We began with an 81-residue minibinder, and our target was a DUF6924 domain-containing protein from Adineta ricciae. No binding measurements lie behind what follows: every structure and effect was predicted.

The target sequence: MQQNNIFLIRTFWGKDTDEEFDCFQARLKSSSDNYYEFVQMGSKEQVNQLPPIEAYEWLKKNTFSEHLGELLVIFDETSSRDGSAVLLRIKPDKSDEHCQTIRSDPSRAWECNANLEICNMDWCEYVDWAGVSGGSLPFRPE

The starting design: RRRRTISLLVSSSGFPFRREPSMAEWRKILSDERRQRTLGIFLSELSDEDLDELLREYPEISDDADAIATLRRIIDAVRAQ

Predicted starting complex, target first:
């Protein structure tokens, strides 16, 4: 059975950040329980230093729309410092959500995407949750 | 007759279900292979009793033979593990 993909774009390629990115990828993957594959898109030359919406627009031009999930995951400069992910909302038919961003622990990214895909949670609930959690979605405790 | 919510908020699964999808949302989920695979993840957290109850609680899905066949296939796959 084919796995669902969640796309990942690294927009920060600062000096000596490869280890932070490798750790970030490992945290994304270890939480997904084999239901999702996080697929890195774009080379440094293509996506370095892009703001989130420009990274999304680049992704849209470089993949088929049916392969896009509910979120784009971004490793940015802040990610290199604190390990958090940018989660960018993909919902072109709803202008008050589309391309909005929140931050999240990488371990939460697949859950957030899954809950949005099956309409178990609304995006505004995630925005509110990140806000009351110090700006970033935490890993949900047991 | 109140529709049963697929909810794991008080469950030991650790994966929360917060609200019930609308009929239109169910049709979207069940017509799309990506969402079907994700639904399988959620259904894997349910007991066999809850999976049987899901099939009984959504008669608007029962009026769509393709949707029922899809939901049954997903539930059967979850049960087979």
């Amino acid at each position: 059975m084919q796995q669902n993909n969640i796309f990942l774009i690294r927009t920060f390629w600062g000096k000596d950040t490869d280890e932070e990115f490798d750790c970030f990828q490992a945290r994304l993957k270890s939480s997904s329980d084999n239901y999702y594959e996080f697929v890195q898109m774009g080379s440094k030359e293509q996506v370095n230093q892009l703001p989130p919406i420009e990274a999304y627009e680049w992704l849209k031009k470089n993949t088929f729309s049916e392969h896009l999930g509910e979120l784009l995951v971004i490793f940015d400069e802040t990610s290199s410092r604190d390990g958090s992910a940018v989660l960018l909302r993909i919902k072109p038919d709803k202008s008050d959500e589309h391309c909005q961003t929140i931050r999240s622990d990488p371990s939460r990214a697949w859950e957030c995407n899954a809950n949005l895909e099956i309409c178990n949670m609304d995006w505004c609930e995630y925005v509110d949750w990140a806000g009351v959690s110090g700006g970033s979605l935490p890993f949900r405790p047991e | 007759r109140r529709r049963r919510t697929i909810s794991l908020l008080v469950s030991s699964s650790g994966f929360p279900f917060r609200r019930e999808p609308s009929m239109a949302e169910w049709r979207k989920i069940l017509s799309d292979e990506r969402r079907q695979r994700t639904l399988g993840i959620f259904l894997s957290e349910l007991s066999d009793e809850d999976l049987d109850e899901l099939l009984r609680e959504y008669p608007e899905i029962s009026d769509d033979a393709d949707a029922i066949a899809t939901l049954r296939r997903i539930i059967d796959a979850v049960r087979a593990q």

The binder sat on the target through a loop and its first two helices. From the loop and helix 1, Phe17, Arg18, Arg19, Glu25 and Ile29 lined the target's stretch from Ile118 to Glu125. On helix 2, Arg34, Arg35 and Thr38 converged on the target's Glu117, while Phe42 lay against its Ala114 and Ile118. Each step changed the working design, the best so far, and was judged against it.

## Step 1: Around Glu117

We opened with F17S, I29A, R34I and R35K. The binder's Phe17 and Ile29 had rested on the target's Ile118, while Arg34 and Arg35 formed salt bridges to its Glu117 and Glu70, respectively.

The predicted effect was strongly negative. No reliable placement of the binder emerged. Losing hydrophobic cover and a salt bridge together may have been too much, though no single change could be blamed.

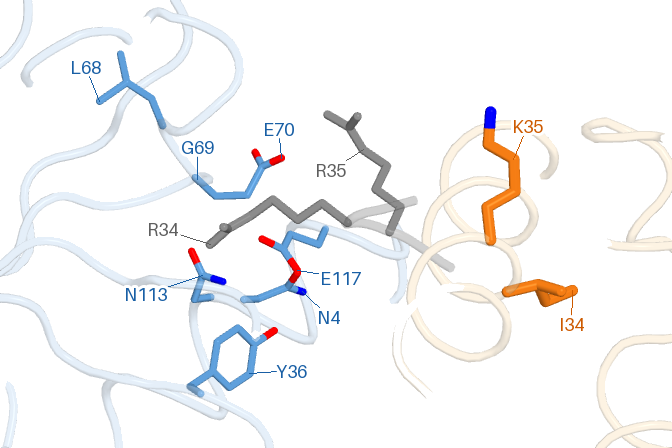
R34I and R35K near the target's Asn4, Glu70 and Glu117, with the variant laid onto the earlier pose, old side chains gray, new ones orange and target residues blue. Each close-up shows one of several predicted models, with close polar atoms joined by dashes; only those that persist from model to model count as bonds in the text.

## Step 2: The periphery

Next came F15T, M23I, E25N and S44R. Of the old binder residues, Glu25 touched the target's Cys119, Ser44 grazed its Tyr35, and the others had no lasting partner.

The predicted effect was neutral, so we kept the starting design. The binder settled differently, with Thr15 meeting the target's Trp129 and Asn25 still on Cys119, while the binder's Phe17 lost its contacts. Gains and losses may have cancelled.

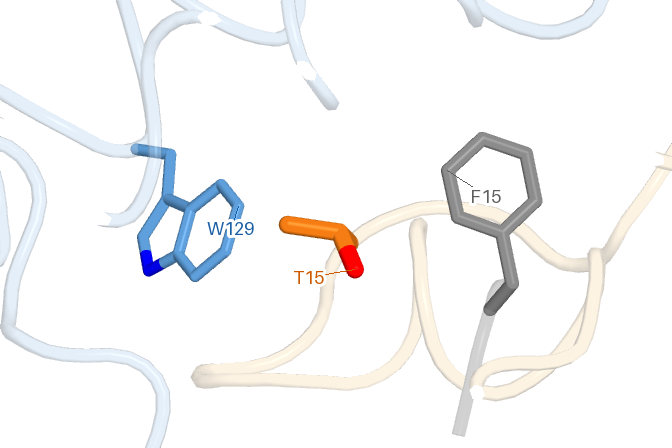
F15T beside the target's Trp129, with the old binder laid onto the new pose.

## Step 3: Along helix 1

This step combined P16M, R19F, E25K and K28I. The binder's Arg19 had hydrogen-bonded to the backbone of the target's Cys119 and paired with its Asp122. Glu25 also touched Cys119, Lys28 sat near the target's similarly charged Lys91, and Pro16 was free.

Here the predicted effect was heavily negative, and the complex could not be modelled with confidence. Phenylalanine can supply neither of arginine's polar interactions, which was one possible cause.

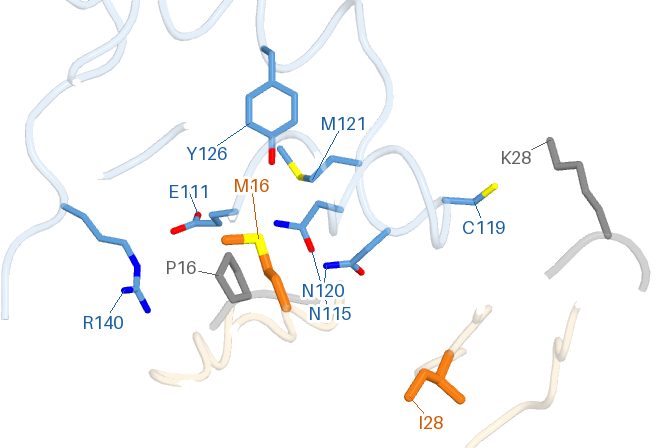
P16M and K28I, with target residues including Asn115, Cys119 and Asn120.

## Step 4: Two arginines

We then tried R19K and R34E. The binder's Arg19 had held the target's Cys119 and Asp122, and Arg34 had linked its Asn4, Asn5 and Glu117.

The pair had a negative predicted effect. In an altered pose, Lys19 preserved the hydrogen bond and salt bridge, but Glu34 lost the bond to Asn5 and faced Glu117 with the same charge. That repulsion seemed the likelier cause.

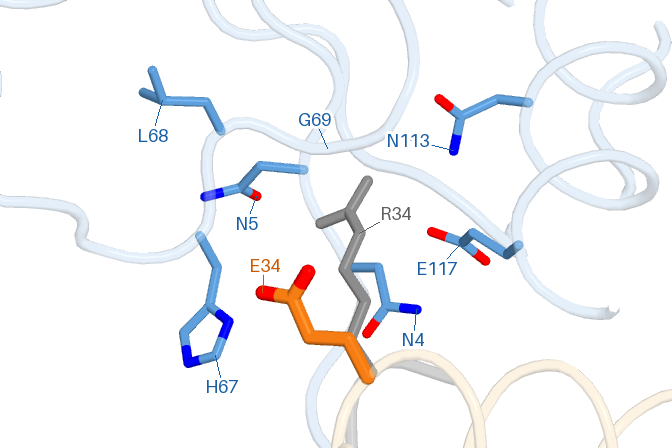
R34E among the target's Asn4, Asn5, His67 and Glu117.

## Step 5: Positions 21 and 22

P21K and S22V altered neighbours early in helix 1. The binder's Pro21 had only brushed the target's Ile118 and Cys119, and Ser22 had no regular contact.

The predicted effect was positive, and this became the working design. Lys21 hydrogen-bonded to the backbone of Cys119 and formed a salt bridge with the target's Asp122, while Val22 nestled against its Ile118 and Asn120. As the binder repositioned, its Phe15 reached the target's Met121 and Trp129, and its Phe17 let go. Both new side chains suited their surroundings, a cation by an acid and a nonpolar group by an isoleucine, so either may have helped.

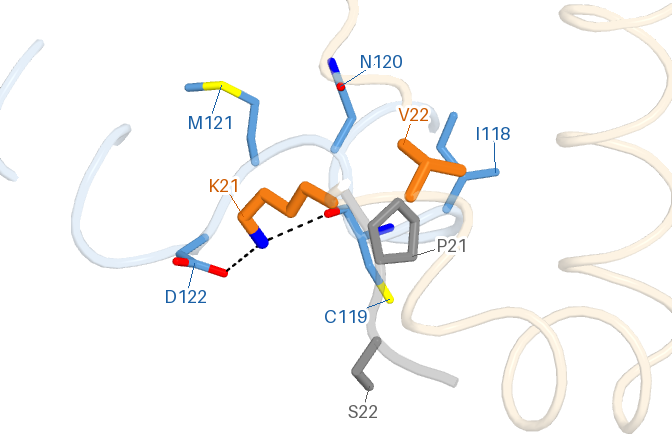
P21K and S22V against the target's stretch from Ile118 to Asp122.

## Step 6: Positions 23 and 44

M23I and S44A replaced binder residues that had no persistent contact with the target.

We saw essentially no predicted effect and left the working design alone. Neither new residue reached the target, which probably explained the indifference, although the binder's Lys21 lost its hydrogen bond and Val22 slipped off the target's Ile118.

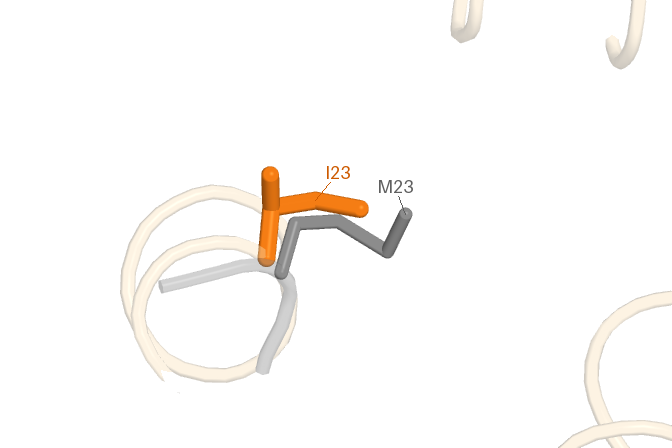
M23I, with no target residue close enough to be drawn.

## Step 7: Two aromatic rings

The changes here were R18H and K28Y. The binder's Arg18 had hydrogen-bonded with the target's Asn120 and paired with its Glu125, while Lys28 lay against its Cys119 and near Lys91.

The predicted effect was again neutral, and neither change was kept. His18 retained the hydrogen bonds but not the salt bridge, and Tyr28 hydrogen-bonded to Lys91. Relieving repulsion at one position may have offset the lost charge pair at the other.

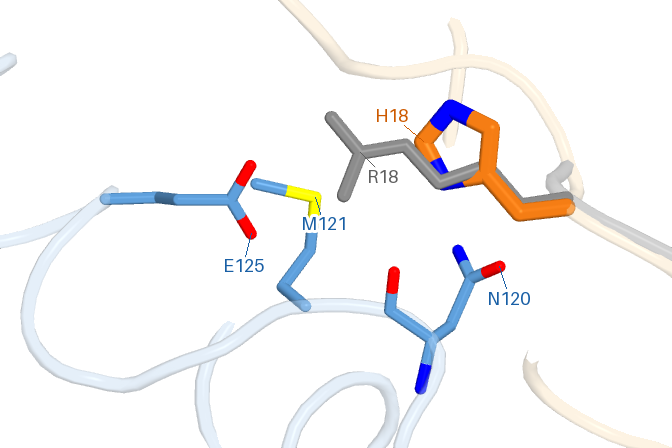
R18H near the target's Asn120, Met121 and Glu125.

## Step 8: Positions 25 and 38

Then came E25V and T38G. The binder's Glu25 had leaned on the target's Cys119. Thr38 had hydrogen-bonded to the target's Asn4, Tyr36 and Glu117 while fitting against Ala114 and Ile118.

This time the predicted effect was sharply negative. Val25 still touched Cys119, but Gly38 made none of those hydrogen bonds, and the binder's Arg34 lost hold of Asn4. The missing threonine was the probable cause, since glycine has no hydroxyl, leaves a gap and tends to loosen helices.

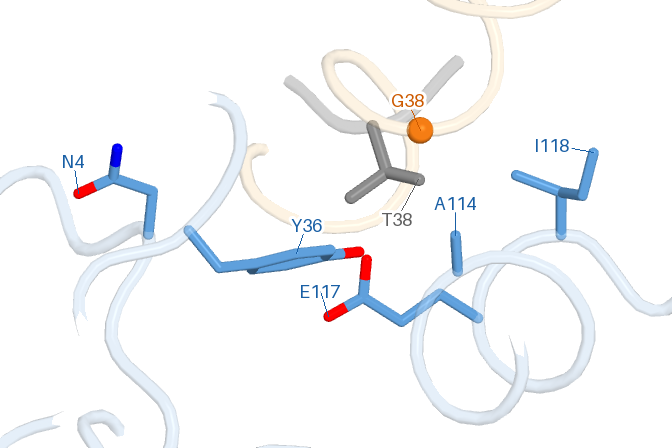
T38G amid the target's Asn4, Tyr36, Ala114, Glu117 and Ile118.

## Step 9: Positions 29 and 37

I29E came paired with R37G. The binder's Ile29 had covered the target's Ile118, and Arg37 had run along its N-terminus, hydrogen-bonding to Asn4.

A large negative predicted effect followed, with no trustworthy arrangement of the two proteins. A charge beside a hydrophobic patch could have been costly, as could a glycine within helix 2.

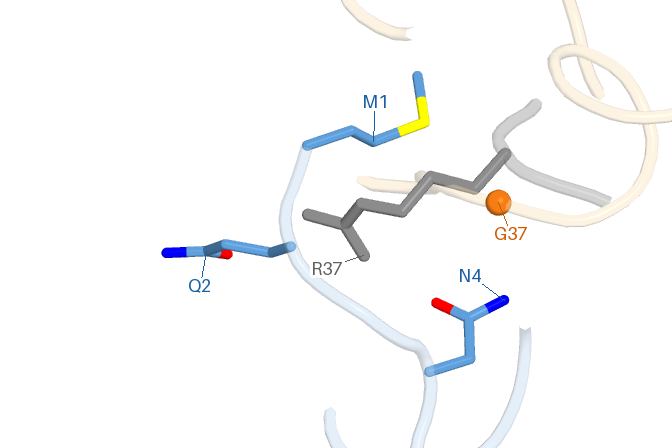
R37G near the target's Met1, Gln2 and Asn4, with the variant laid onto the earlier pose.

## Step 10: Both helices

We made K21L, E25Y, R34E and L39F together. The binder's Lys21 and Arg34 had formed salt bridges with the target's Asp122 and Glu117, respectively. Glu25 touched its Cys119, and Leu39 skimmed its Ile118.

The predicted effect was severely negative, and the binder found no dependable position. The reversal at 34 echoed step 4, and removing the charge at 21 may have compounded it.

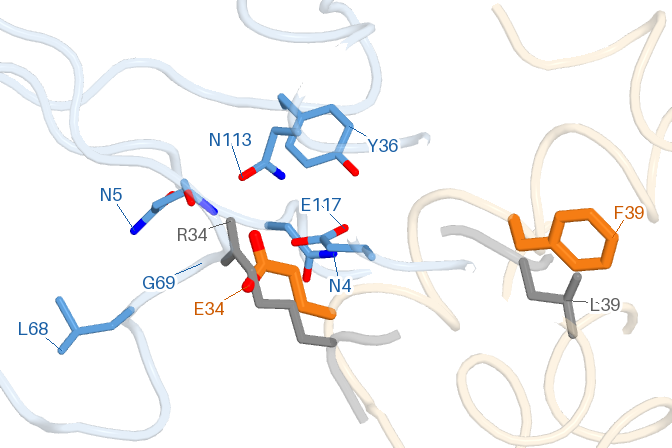
R34E and L39F near the target's Asn4, Tyr36 and Glu117, with the variant laid onto the earlier pose.

## Step 11: The N-terminal loop

This step brought R3T, I6V, S11L and F15K. Among the old binder residues, only Phe15 had steady partners, the target's Met121 and Trp129.

The set had a positive predicted effect and joined Lys21 and Val22 in the working design. Lys15 stayed against Trp129, Leu11 lightly touched the target's Asn115 and Asn120, and Thr3 and Val6 remained off the interface. These modest differences did not explain the gain.

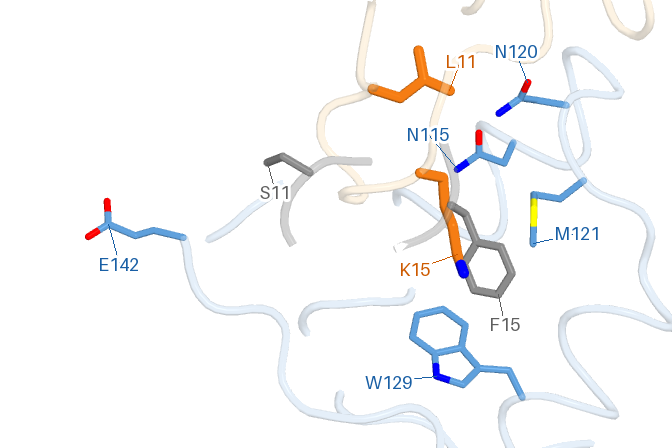
F15K and S11L near the target's Asn115, Asn120, Met121 and Trp129.

## Step 12: The loop and position 29

We followed with L11A, S12L, S13G and I29P. The binder's Leu11 had grazed the target's Asn115 and Asn120, and Ser12 its Trp110. Ser13 had hydrogen-bonded to Asn115, and Ile29 had rested on the target's Ile118.

The predicted effect proved strongly negative. Leu12 picked up a backbone hydrogen bond to Asn115, but Gly13 made only glancing contacts, and Ala11 and Pro29 lost touch. Proline may have distorted helix 1 besides uncovering Ile118, though the loop changes could also have contributed.

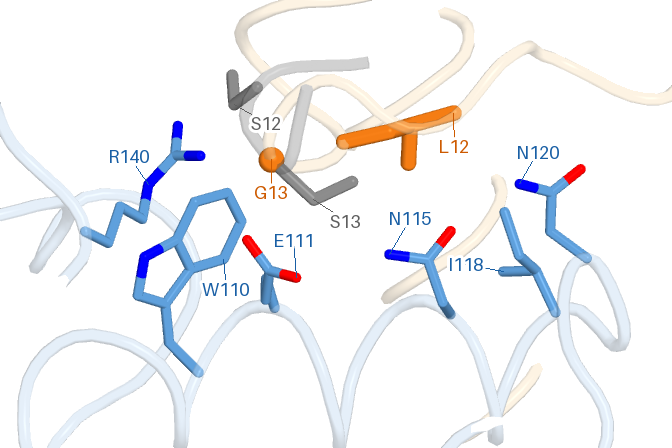
S12L and S13G near the target's Trp110, Glu111 and Asn115.

## Step 13: Beside Cys119

E25F and K28I replaced two charged binder residues that lay against the target's Cys119, with Lys28 also near its Lys91.

Their predicted effect was negative. Phe25 kept the contact, Ile28 made none, and the binder's Lys21 lost its hydrogen bond to Cys119. Removing the repulsion from Lys91 was apparently not enough to compensate.

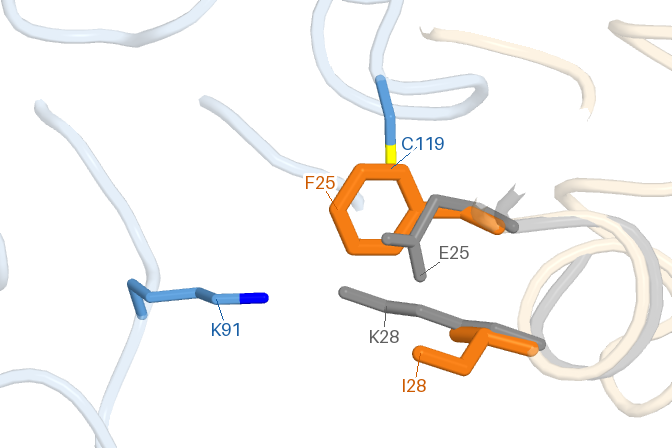
E25F and K28I beside the target's Lys91 and Cys119.

## Step 14: Around Asn120

Here we tested S12Y, R18N, K21A and V22H. The binder's Arg18, Lys21 and Val22 had all touched the target's Asn120, with the first two forming salt bridges to its Glu125 and Asp122, respectively. Ser12 had brushed the target's Trp110.

The outcome was a large negative predicted effect. The binder moved, leaving Tyr12, Asn18 and Ala21 without stable partners and His22 just reaching the target's Cys119. Losing both salt bridges probably helped release this side of the interface.

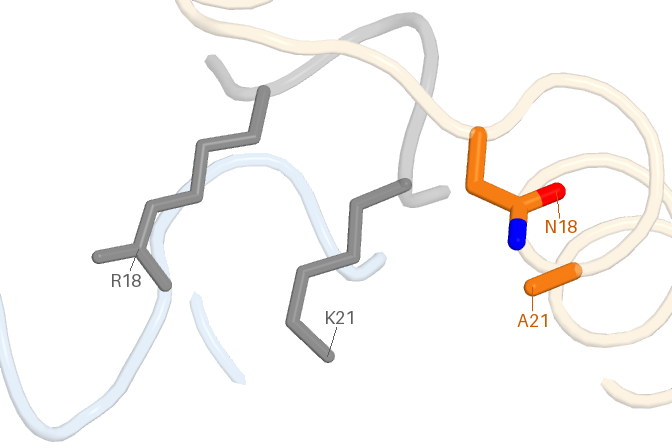
K21A and R18N, with the old binder laid onto the new pose and no target residue close enough to be drawn.

## Step 15: Positions 21 and 42

K21M was combined with F42Y. The binder's Lys21 had bonded to the target's Cys119 and Asp122, and Phe42 had lain across its Trp110, Ala114 and Ile118.

In the prediction, the effect was deeply negative. Met21 only skimmed its former partners, and Tyr42 kept just Ile118. Methionine offered length without charge, and tyrosine's hydroxyl may have fitted poorly in a nonpolar patch, so either could have been responsible.

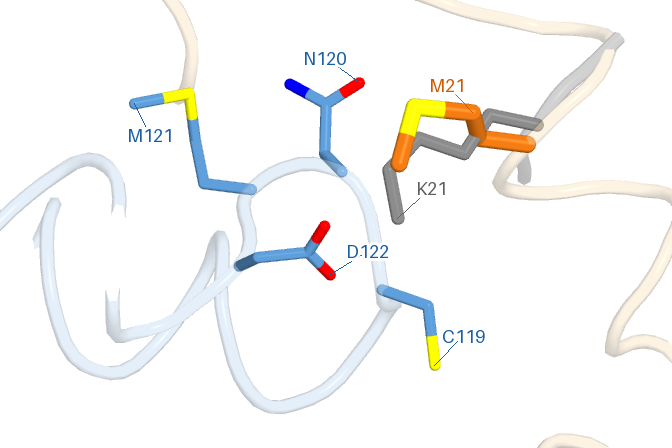
K21M beside the target's Cys119, Asn120, Met121 and Asp122.

## Step 16: Positions 18 and 81

We also tried R18D and Q81F. The binder's Arg18 had engaged the target's Asn120 and Glu125, and Gln81 had hydrogen-bonded to the backbone of its Met1.

The predicted effect was negative by a wide margin. Asp18 kept only its backbone hydrogen bond to Asn120, and Phe81 touched Met1 without one. The binder's Lys15 and Lys21 paired with Glu125 instead. Because histidine had been tolerated at 18, an added negative charge may have mattered more than the missing positive one.

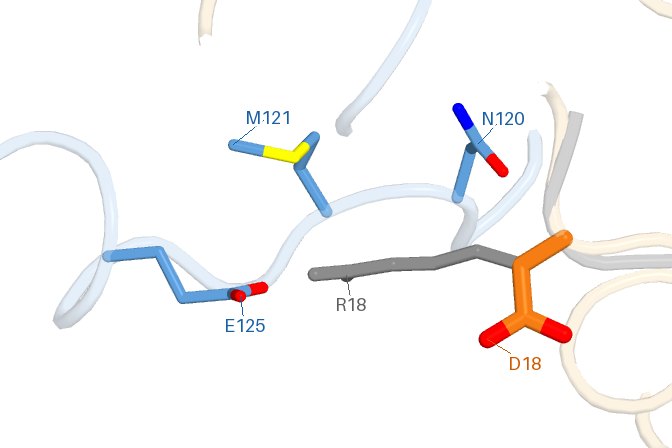
R18D near the target's Asn120, Met121 and Glu125.

## What the target asked for

The best design came from step 11, carrying R3T, I6V, S11L, F15K, P21K and S22V. It was predicted to improve on the start, with a confidently modelled interface.

Its sequence: RRTRTVSLLVLSSGKPFRREKVMAEWRKILSDERRQRTLGIFLSELSDEDLDELLREYPEISDDADAIATLRRIIDAVRAQ

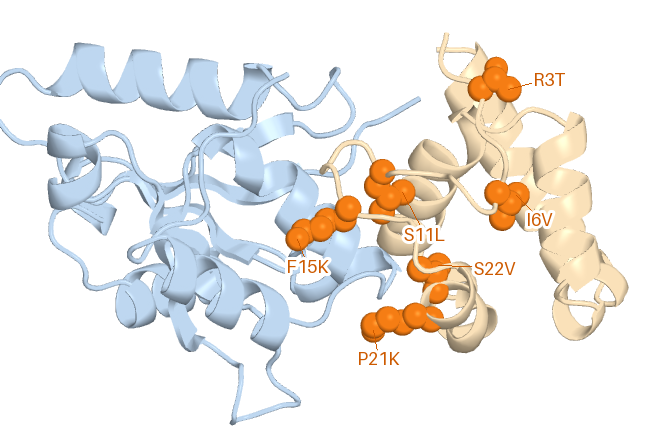
The whole final complex, with the target pale blue, the binder pale orange and side chains that differ from the start as orange spheres.

Changes always came in groups, so our lessons about single positions were inferences. The predictions favored positive side chains facing the target's acids: the binder's Lys21 at Asp122, Arg34 at Glu117, Arg35 at Glu70 and Arg18 at Glu125, although histidine at 18 was tolerated alongside Tyr28. They favored a small hydrogen-bonding residue, Thr38, at the centre, and nonpolar cover for the target's Ile118 from the binder's Val22, Ile29 and Phe42. Ser13 and Arg37 added hydrogen bonds at the edges, while binder positions 23 and 44 appeared permissive.

The predictions argued against acids at binder positions 18 and 34, an uncharged residue at 21, glycine at 37 or 38, and small, charged or helix-breaking residues at 29. Above all, they favored keeping hydrophobic cover over the target's Ile118, with hydrogen bonds and complementary charges on either side.